The target was the TfoX N-terminal domain-containing protein from a Thermoplasmata archaeon.

Target sequence: MKLYHEERMDPIREAFEADVLLMPDVFPRKMMGCPCYMAGNKMFATIEDDAIVITKLGEEDRETLMAEHDAGPFTHGTKVMSKWMKVPIEKEDDLDVILPFVVKSYEAAAKEYEAGR

Starting binder sequence: VEEALKALFEAAFRLVNSFPNIDEDYRELMEFYVRAYYEKILAYIRSGEYEKARRDLEEFLRDFLEFIEQEARLQ

Modelled complex:
Amino acid sequence: MKLYHEERMDPIREAFEADVLLMPDVFPRKMMGCPCYMAGNKMFATIEDDAIVITKLGEEDRETLMAEHDAGPFTHGTKVMSKWMKVPIEKEDDLDVILPFVVKSYEAAAKEYEAGR
Amino acid sequence: VEEALKALFEAAFRLVNSFPNIDEDYRELMEFYVRAYYEKILAYIRSGEYEKARRDLEEFLRDFLEFIEQEARLQ
Repeated sequence: MKLYHEERMDPIREAFEADVLLMPDVFPRKMMGCPCYMAGNKMFATIEDDAIVITKLGEEDRETLMAEHDAGPFTHGTKVMSKWMKVPIEKEDDLDVILPFVVKSYEAAAKEYEAGR
Repeated sequence: VEEALKALFEAAFRLVNSFPNIDEDYRELMEFYVRAYYEKILAYIRSGEYEKARRDLEEFLRDFLEFIEQEARLQ
């Protein structure tokens, strides 16, 4: 069960990282072959095949993603993580419209990280 | 076989939960993947697709141990 295929997804990951790694205290990790992105030790996004998963958004931003960017709750099998948004991505150019939401998730994670220091 | 598989994946869940400073969302994502692998491998075993079960178990063990090593180093 491979969820991230490097040959297909690395161009998208590289484009994502070009913007995301510029933010303070961003550290990439890997989980089961999938890139994960941390503000300090707090996760705010991960990449799966053909999708960005955004994990620390408020309800209003989640509703906007679902309405405008074909996002849905993160799910595999019978488990649903209703507060995590899986946003479909076909190509690098699709990242520009979702990046503001990734930044908002980063800001929430960074705030949690600073509070736990 | 199924009993051994269950015991293996229960141990994997305990290892994921052994990190005291791990982010809750990050831990939940890992638990989510551990469960997904267990369910898929179990289904392959029950359908007699043993080569597929073995392939996915090998993939899981490699990537899971890499995760555990990564997180142990960061603690």

All structures and effects on binding described here were computed, not measured.

The first design changed the binder's glutamate 28 to methionine, phenylalanine 64 to alanine and glutamate 71 to aspartate. Glu28 had rested against target Met81 and Trp84, Phe64 had grazed Met32, and Glu71 had formed a salt bridge with Arg29. The design scored below its parent, the starting binder, and was dropped. Methionine preserved the contacts at 28, but the shorter aspartate lost the salt bridge. That loss, or a cavity left by Phe64, may have been responsible.

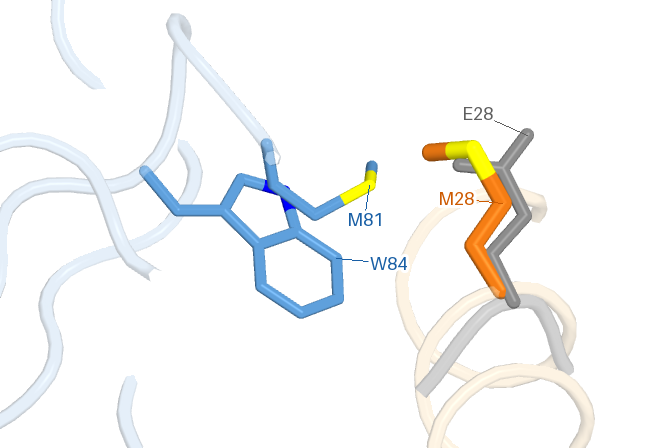
Glutamate 28 to methionine beside target Met81 and Trp84, with the old side chain gray, the new one orange and target residues blue. In every panel, a dashed line is a polar contact in that particular model; some don't hold up in repeat predictions, and the text doesn't count them.

Next came leucine 29 to lysine, alanine 36 to aspartate and leucine 74 to glutamate. Leu29 had occupied a pocket of target Met31, Met43, Thr46, Phe74 and Trp84, while Ala36 touched Met1 and Leu74 touched Arg29. The design scored level with the parent, which was retained. Lys29 kept most of the pocket contacts and paired with target Glu48, Asp36 hydrogen-bonded to His76, and Glu74 paired with Arg29. These polar gains may have offset the cost of burying charge.

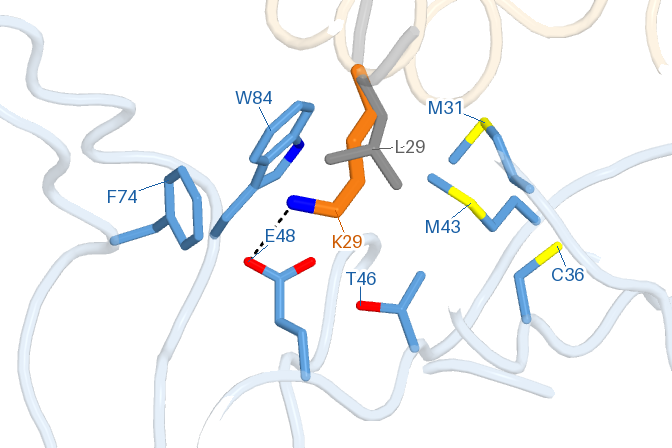
Leucine 29 to lysine among target Met31, Met43, Glu48 and Trp84.

Glutamate 59 to aspartate shortened a helix 3 side chain that hydrogen-bonded to the backbone of target Met1 and touched Lys2. Predicted stability hardly moved, and the parent stayed. Asp59 only brushed Met1, suggesting that these contacts with the target's N-terminus contributed little.

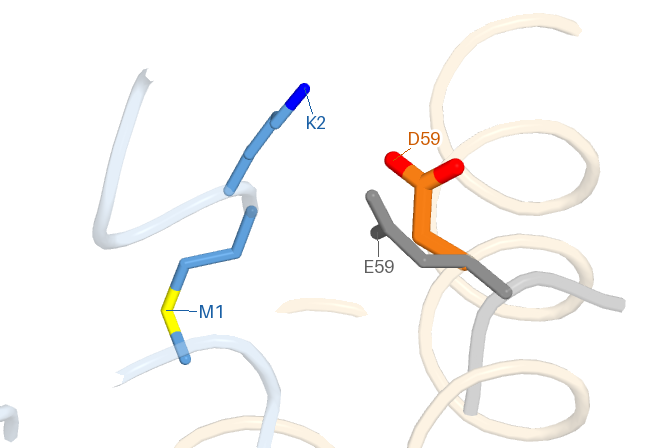
Glutamate 59 to aspartate near target Met1 and Lys2.

Phenylalanine 60 to tyrosine added a hydroxyl to a ring lying against target Met32. The substitution was predicted to destabilize the complex and was discarded. Tyr60 still met Met32, so the contacts offered no explanation, although a hydroxyl can be costly in nonpolar surroundings.

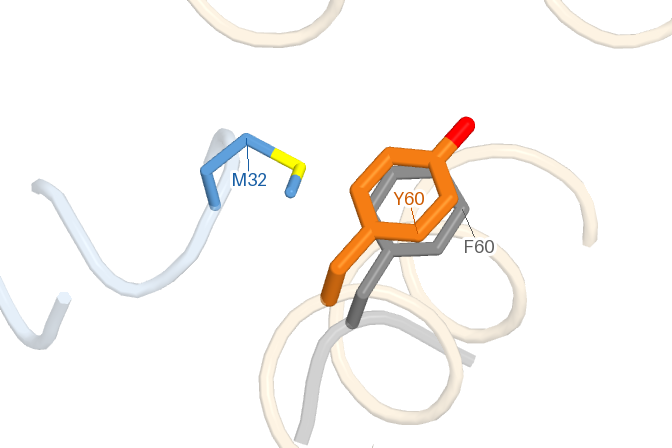
Phenylalanine 60 to tyrosine beside target Met32.

Tyrosine 26 to leucine replaced a helix 2 ring that spanned target Arg29, Met31, Cys36, Met38 and Met43. This design scored below the parent and was set aside. Leu26 reached only Met31. The broad, sulfur-rich patch apparently needed a large flat side chain, and hydrophobicity alone was not enough.

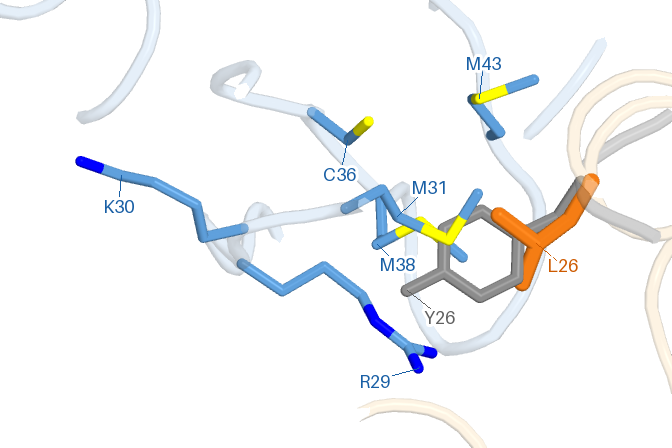
Tyrosine 26 to leucine near target Arg29, Met31, Cys36, Met38 and Met43.

Aspartate 25 to glutamate, tyrosine 26 to aspartate and glutamate 28 to tyrosine were made together. Asp25 had paired with target Lys56 and touched Trp84, Tyr26 had covered the sulfur-rich patch, and Glu28 had met Met81 and Trp84. The combination was rejected, with a predicted destabilization of the complex. Glu25 kept its partners, Tyr28 lost Trp84, and binder Asp23 lost its hold on target Lys42 and Met43. Asp26 gained a salt bridge to Arg29 but uncovered most of the patch, a likely contributor.

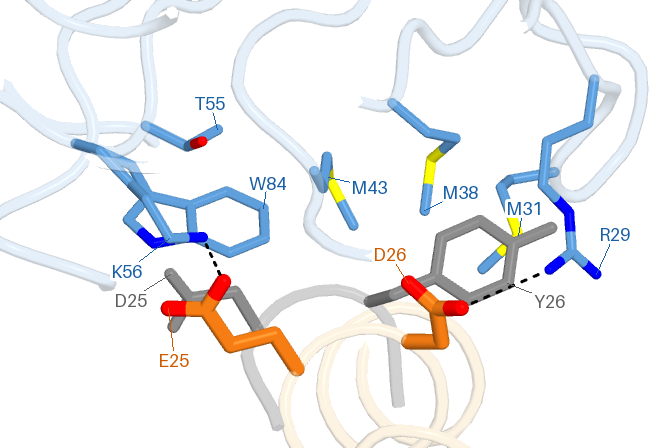
Tyrosine 26 to aspartate and aspartate 25 to glutamate near target Arg29, Met31, Lys56 and Trp84.

Aspartate 23 to valine altered the loop before helix 2. Asp23 had touched target Lys42, hydrogen-bonded to the Met43 backbone and paired with Lys56, though it lay near the like-charged Glu112. The valine design scored below the parent and went no further. Val23 touched only Asn41, and binder Tyr26 slipped off target Cys36 and Met43. The carboxylate probably helped position the start of the helix.

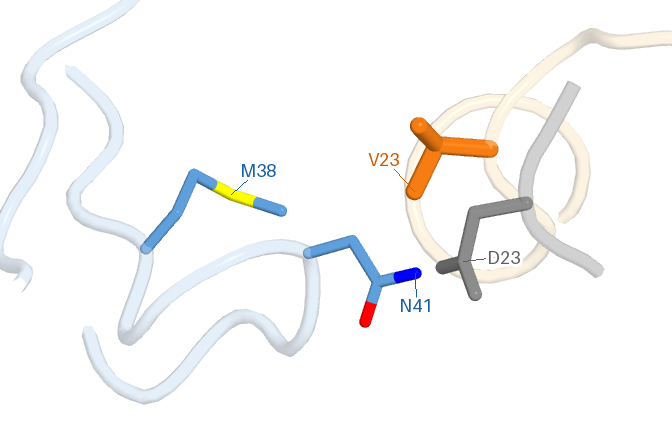
Aspartate 23 to valine near target Met38 and Asn41, with the old binder superposed on the new pose.

Another design combined aspartate 23 to glutamate, leucine 29 to glutamine and glutamate 71 to valine. The original residues had held the target's Met43 backbone and Lys56, filled the pocket beside Trp84, and paired with Arg29, respectively. It scored far below the parent and was discarded. Glu23 turned to target Asn41 and Lys42, Gln29 lost Thr46 and Phe74, and Val71 made no lasting contact. Unlike the earlier lysine, glutamine found no polar partner in the pocket, but the losses could not be separated.

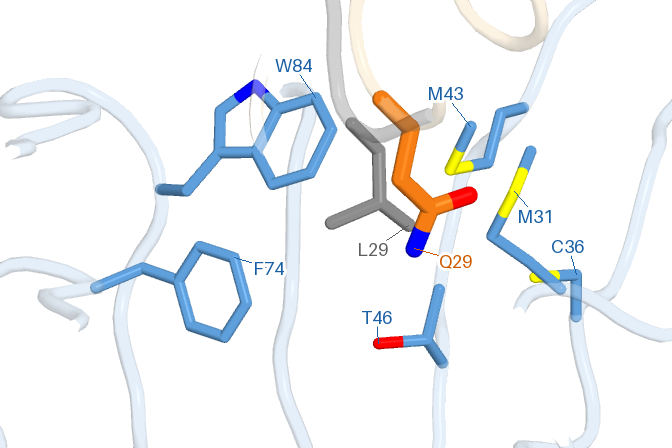
Leucine 29 to glutamine among target Met31, Met43, Thr46, Phe74 and Trp84.

Tyrosine 37 to methionine removed a ring that touched target Met1 and Met32 and hydrogen-bonded to the Met1 backbone. The complex was predicted to be about as stable as before, so the parent stood. Met37 merely skimmed both methionines, again suggesting that a hydrogen bond to Met1 was dispensable.

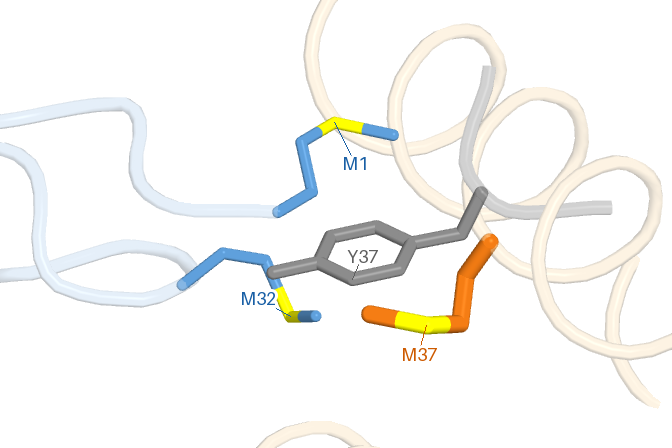
Tyrosine 37 to methionine beside target Met1 and Met32.

Phenylalanine 32 to isoleucine changed a helix 2 residue lying along target Phe74, Thr75, His76 and Lys79. The substitution was predicted to stabilize the complex, and this design became the parent. Ile32 exchanged Thr75 for Met81, and binder Glu28 gained a salt bridge to target Lys79. The compact, branched side chain probably fitted this surface better and let the charges approach.

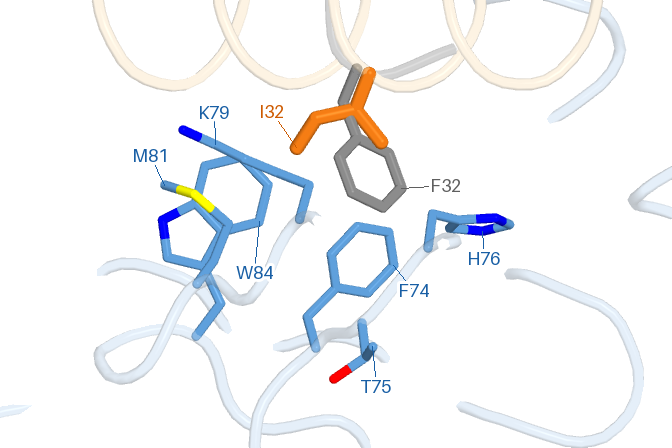
Phenylalanine 32 to isoleucine near target Phe74, His76, Lys79 and Met81.

Aspartate 25 to serine removed a charge that paired with target Lys56 beside Trp84. The design scored on a par with the new parent and was not adopted. Ser25 hydrogen-bonded to Lys56 and still touched Trp84, so a small polar residue seemed sufficient, even though the salt bridges of binder Asp23 and Glu28 also lapsed.

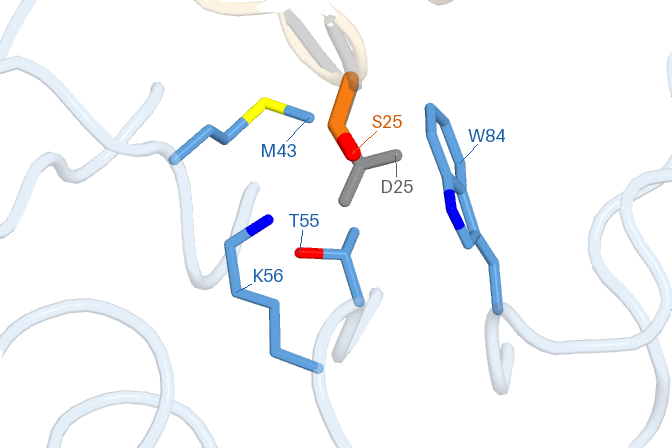
Aspartate 25 to serine beside target Lys56 and Trp84.

Tyrosine 33 to isoleucine was combined with phenylalanine 67 to tryptophan and glutamate 71 to tryptophan. Tyr33 had touched target Leu3, Met31, Met32 and Cys34 and hydrogen-bonded to Glu48, Phe67 had met Met31, and Glu71 had paired with Arg29. Little change in stability was predicted, and the parent remained. Ile33 kept Leu3 and both methionines, Trp67 kept Met31, and Trp71 had no stable partner. Neither the Glu48 bond nor the Arg29 bridge appeared essential, though compensation was possible.

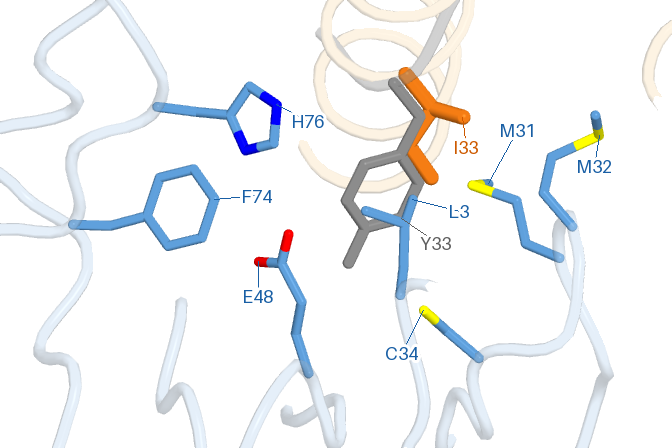
Tyrosine 33 to isoleucine near target Leu3, Met31, Met32 and Glu48.

Phenylalanine 60 to glutamate exchanged the ring against target Met32 for an acid. A large destabilization was predicted, and the substitution was rejected. Glu60 scarcely reached Met32. Together with the tyrosine result, this suggested a site that disfavored polar groups, perhaps because the ring also supported the binder's own core.

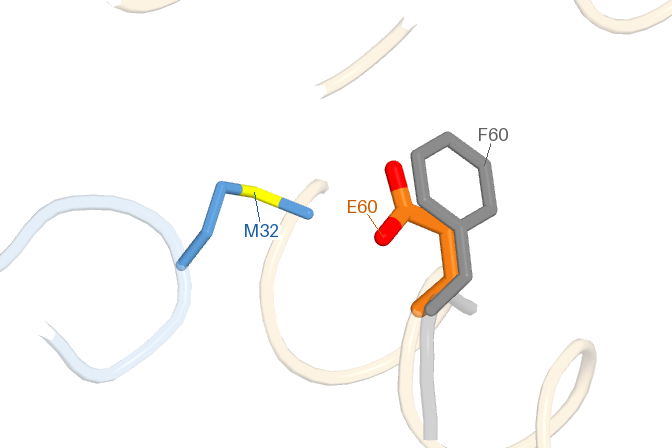
Phenylalanine 60 to glutamate beside target Met32.

Leucine 29 to phenylalanine, glutamate 71 to leucine and leucine 74 to tyrosine followed. Leu29 had filled its pocket, and the other two had engaged target Arg29. The design scored far below the parent and was dropped. Phe29 reached target Cys34 and Cys36 but lost Phe74, as did binder Ile32. Tyr74 stayed against target Arg29, while Leu71 lost it. The ring at 29 may have crowded the interface, although its effect was not isolated.

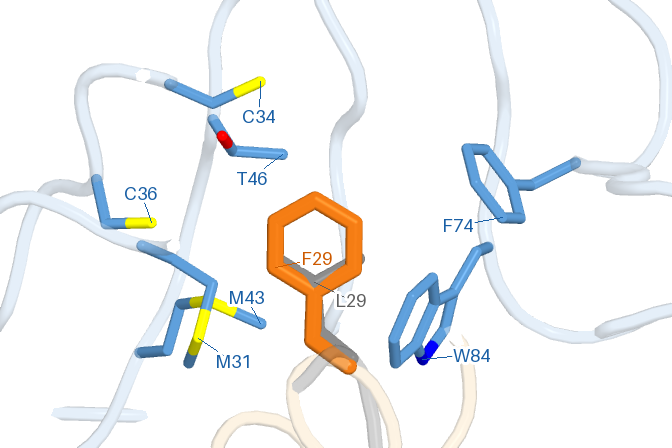
Leucine 29 to phenylalanine among target Met31, Cys34, Cys36, Phe74 and Trp84.

A further design carried tyrosine 37 to valine, lysine 40 to tryptophan and glutamate 66 to tryptophan. Tyr37 and Lys40 had touched target Met1, Tyr37 had also met Met32, and Glu66 had no regular partner. Predicted to destabilize the complex, the set was not kept. Val37 made only glancing contacts, Trp40 remained on Met1, and Trp66 found nothing. Since methionine had been tolerated at 37, valine's poor helix propensity or the added tryptophans were plausible causes.

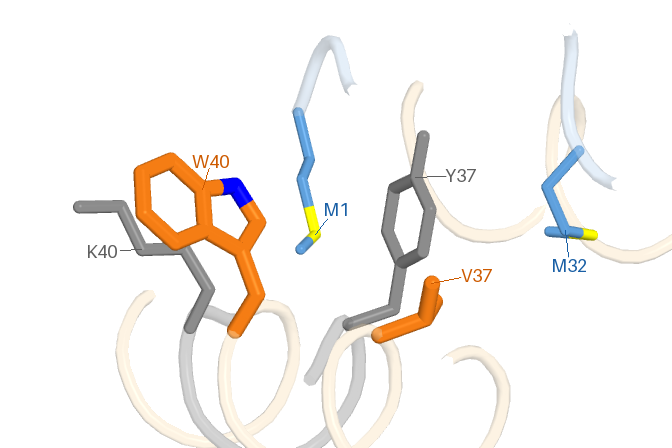
Tyrosine 37 to valine and lysine 40 to tryptophan near target Met1 and Met32.

Alanine 11 to glycine, tyrosine 26 to tryptophan and glutamine 70 to glutamate were introduced together. Ala11 lay off the interface in helix 1, Tyr26 covered the sulfur-rich patch, and Gln70 hydrogen-bonded to the backbone of target Lys30. This design scored above the parent and replaced it, carrying all three substitutions forward. Gly11 made no target contact, Glu70 only grazed Arg29, and Trp26 retained all of tyrosine's partners. A broader ring on that patch would fit the earlier results at 26, but no design tested it alone.

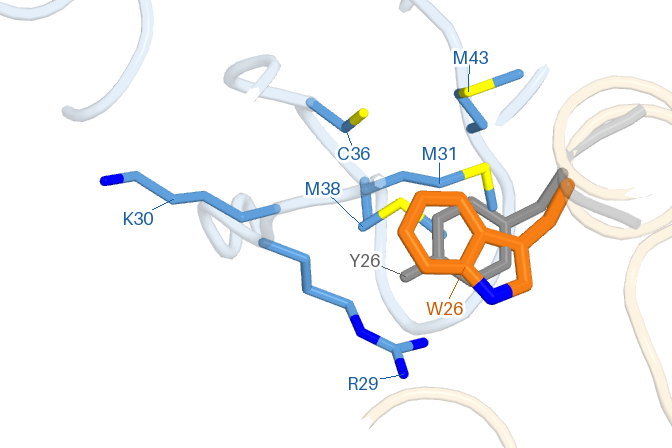
Tyrosine 26 to tryptophan against target Arg29, Met31, Cys36, Met38 and Met43.

Aspartate 25 to asparagine, methionine 30 to alanine and glutamate 71 to alanine came next. Asp25 had engaged target Lys56 and Trp84, Met30 had lain against Met31 and Met32, and Glu71 had paired with Arg29. The design scored below the parent, which was kept. Asn25 shifted toward target Met43 and the Thr55 backbone, Ala30 lost Met32, and Ala71 lost Arg29. Because the charges at 25 and 71 had each been removed before without a predicted penalty, thinner packing at 30 was a reasonable suspect.

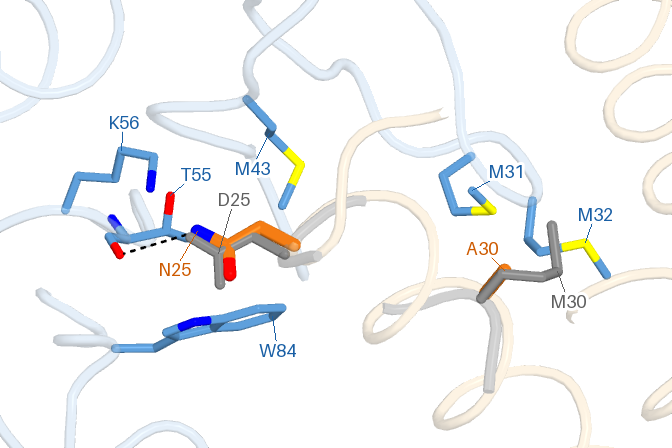
Aspartate 25 to asparagine and methionine 30 to alanine near target Met31, Met32, Lys56 and Trp84.

Proline 20 to arginine changed a loop residue with no persistent target contact. The design scored much like the parent and was not taken up. Arg20 also stayed clear of the target, which probably explained the indifference.

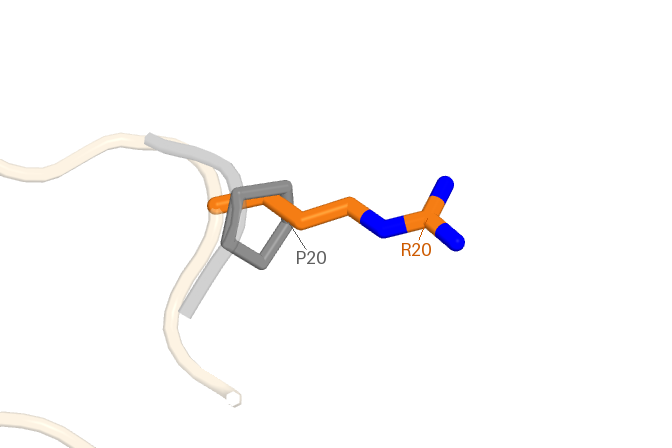
Proline 20 to arginine, with no target residue close enough to be shown.

Glutamate 28 to leucine, leucine 29 to phenylalanine and tyrosine 33 to arginine all altered helix 2. Glu28 had paired with target Lys79 and touched Met81 and Trp84, Leu29 had filled its pocket, and Tyr33 had bonded to Glu48 amid Leu3, Met31, Met32 and His76. The combination was predicted to destabilize the complex and was discarded. Leu28 kept only Met81, Phe29 added Cys36 and Thr46, and Arg33 paired with Glu48 and bonded to His76 but lost Leu3. Crowding at 29 or the lost Lys79 bridge may have outweighed the gains.

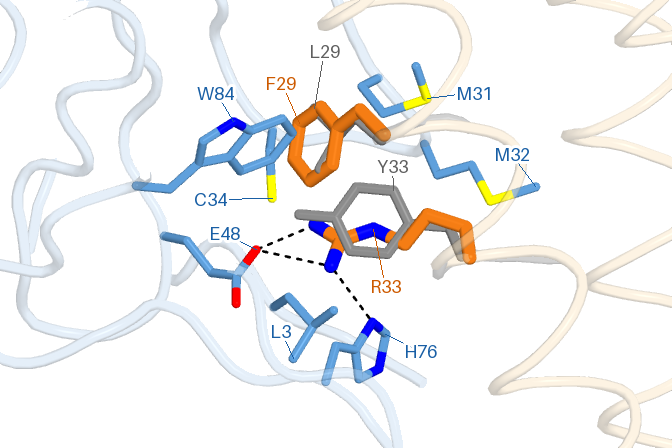
Tyrosine 33 to arginine and leucine 29 to phenylalanine near target Met31, Glu48, His76 and Trp84.

The best design overall therefore carried alanine 11 to glycine, tyrosine 26 to tryptophan, phenylalanine 32 to isoleucine and glutamine 70 to glutamate. It scored far above the starting binder, with a confidently predicted interface.

Final binder sequence: VEEALKALFEGAFRLVNSFPNIDEDWRELMEIYVRAYYEKILAYIRSGEYEKARRDLEEFLRDFLEFIEEEARLQ

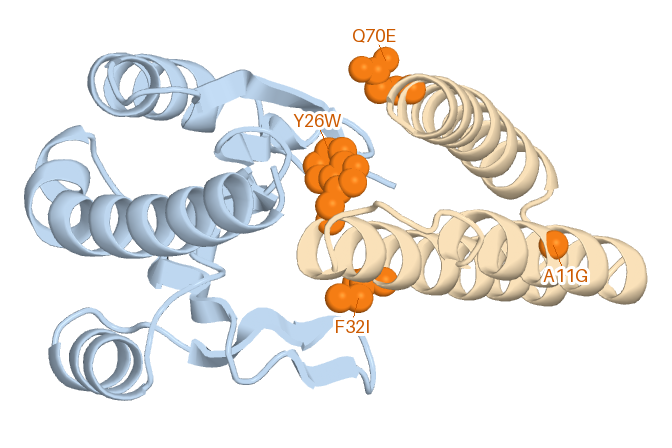
The final complex, with the target pale blue, the binder pale orange and the side chains that differ from the start as orange spheres.

The predictions favored a binder whose second helix covered the target's methionine-rich face with well-fitted nonpolar side chains. Position 26 called for a large aromatic ring across target Met31, Cys36, Met38 and Met43, and position 32 for isoleucine over phenylalanine beside Phe74 and Met81. Phenylalanine was preferred at 60 against target Met32. On evidence from combined substitutions only, leucine suited the pocket at 29, methionine suited 30, and glutamate suited 28 beside target Lys79.

At the edge, the predictions favored aspartate at 23, bonded to the target's Met43 backbone, and accepted aspartate or serine at 25. Binder positions 20, 37 and 59 tolerated the single substitutions tried. The changes to avoid were a smaller side chain at 26, polar groups at 60, valine at 23 and, less certainly, phenylalanine or glutamine at 29.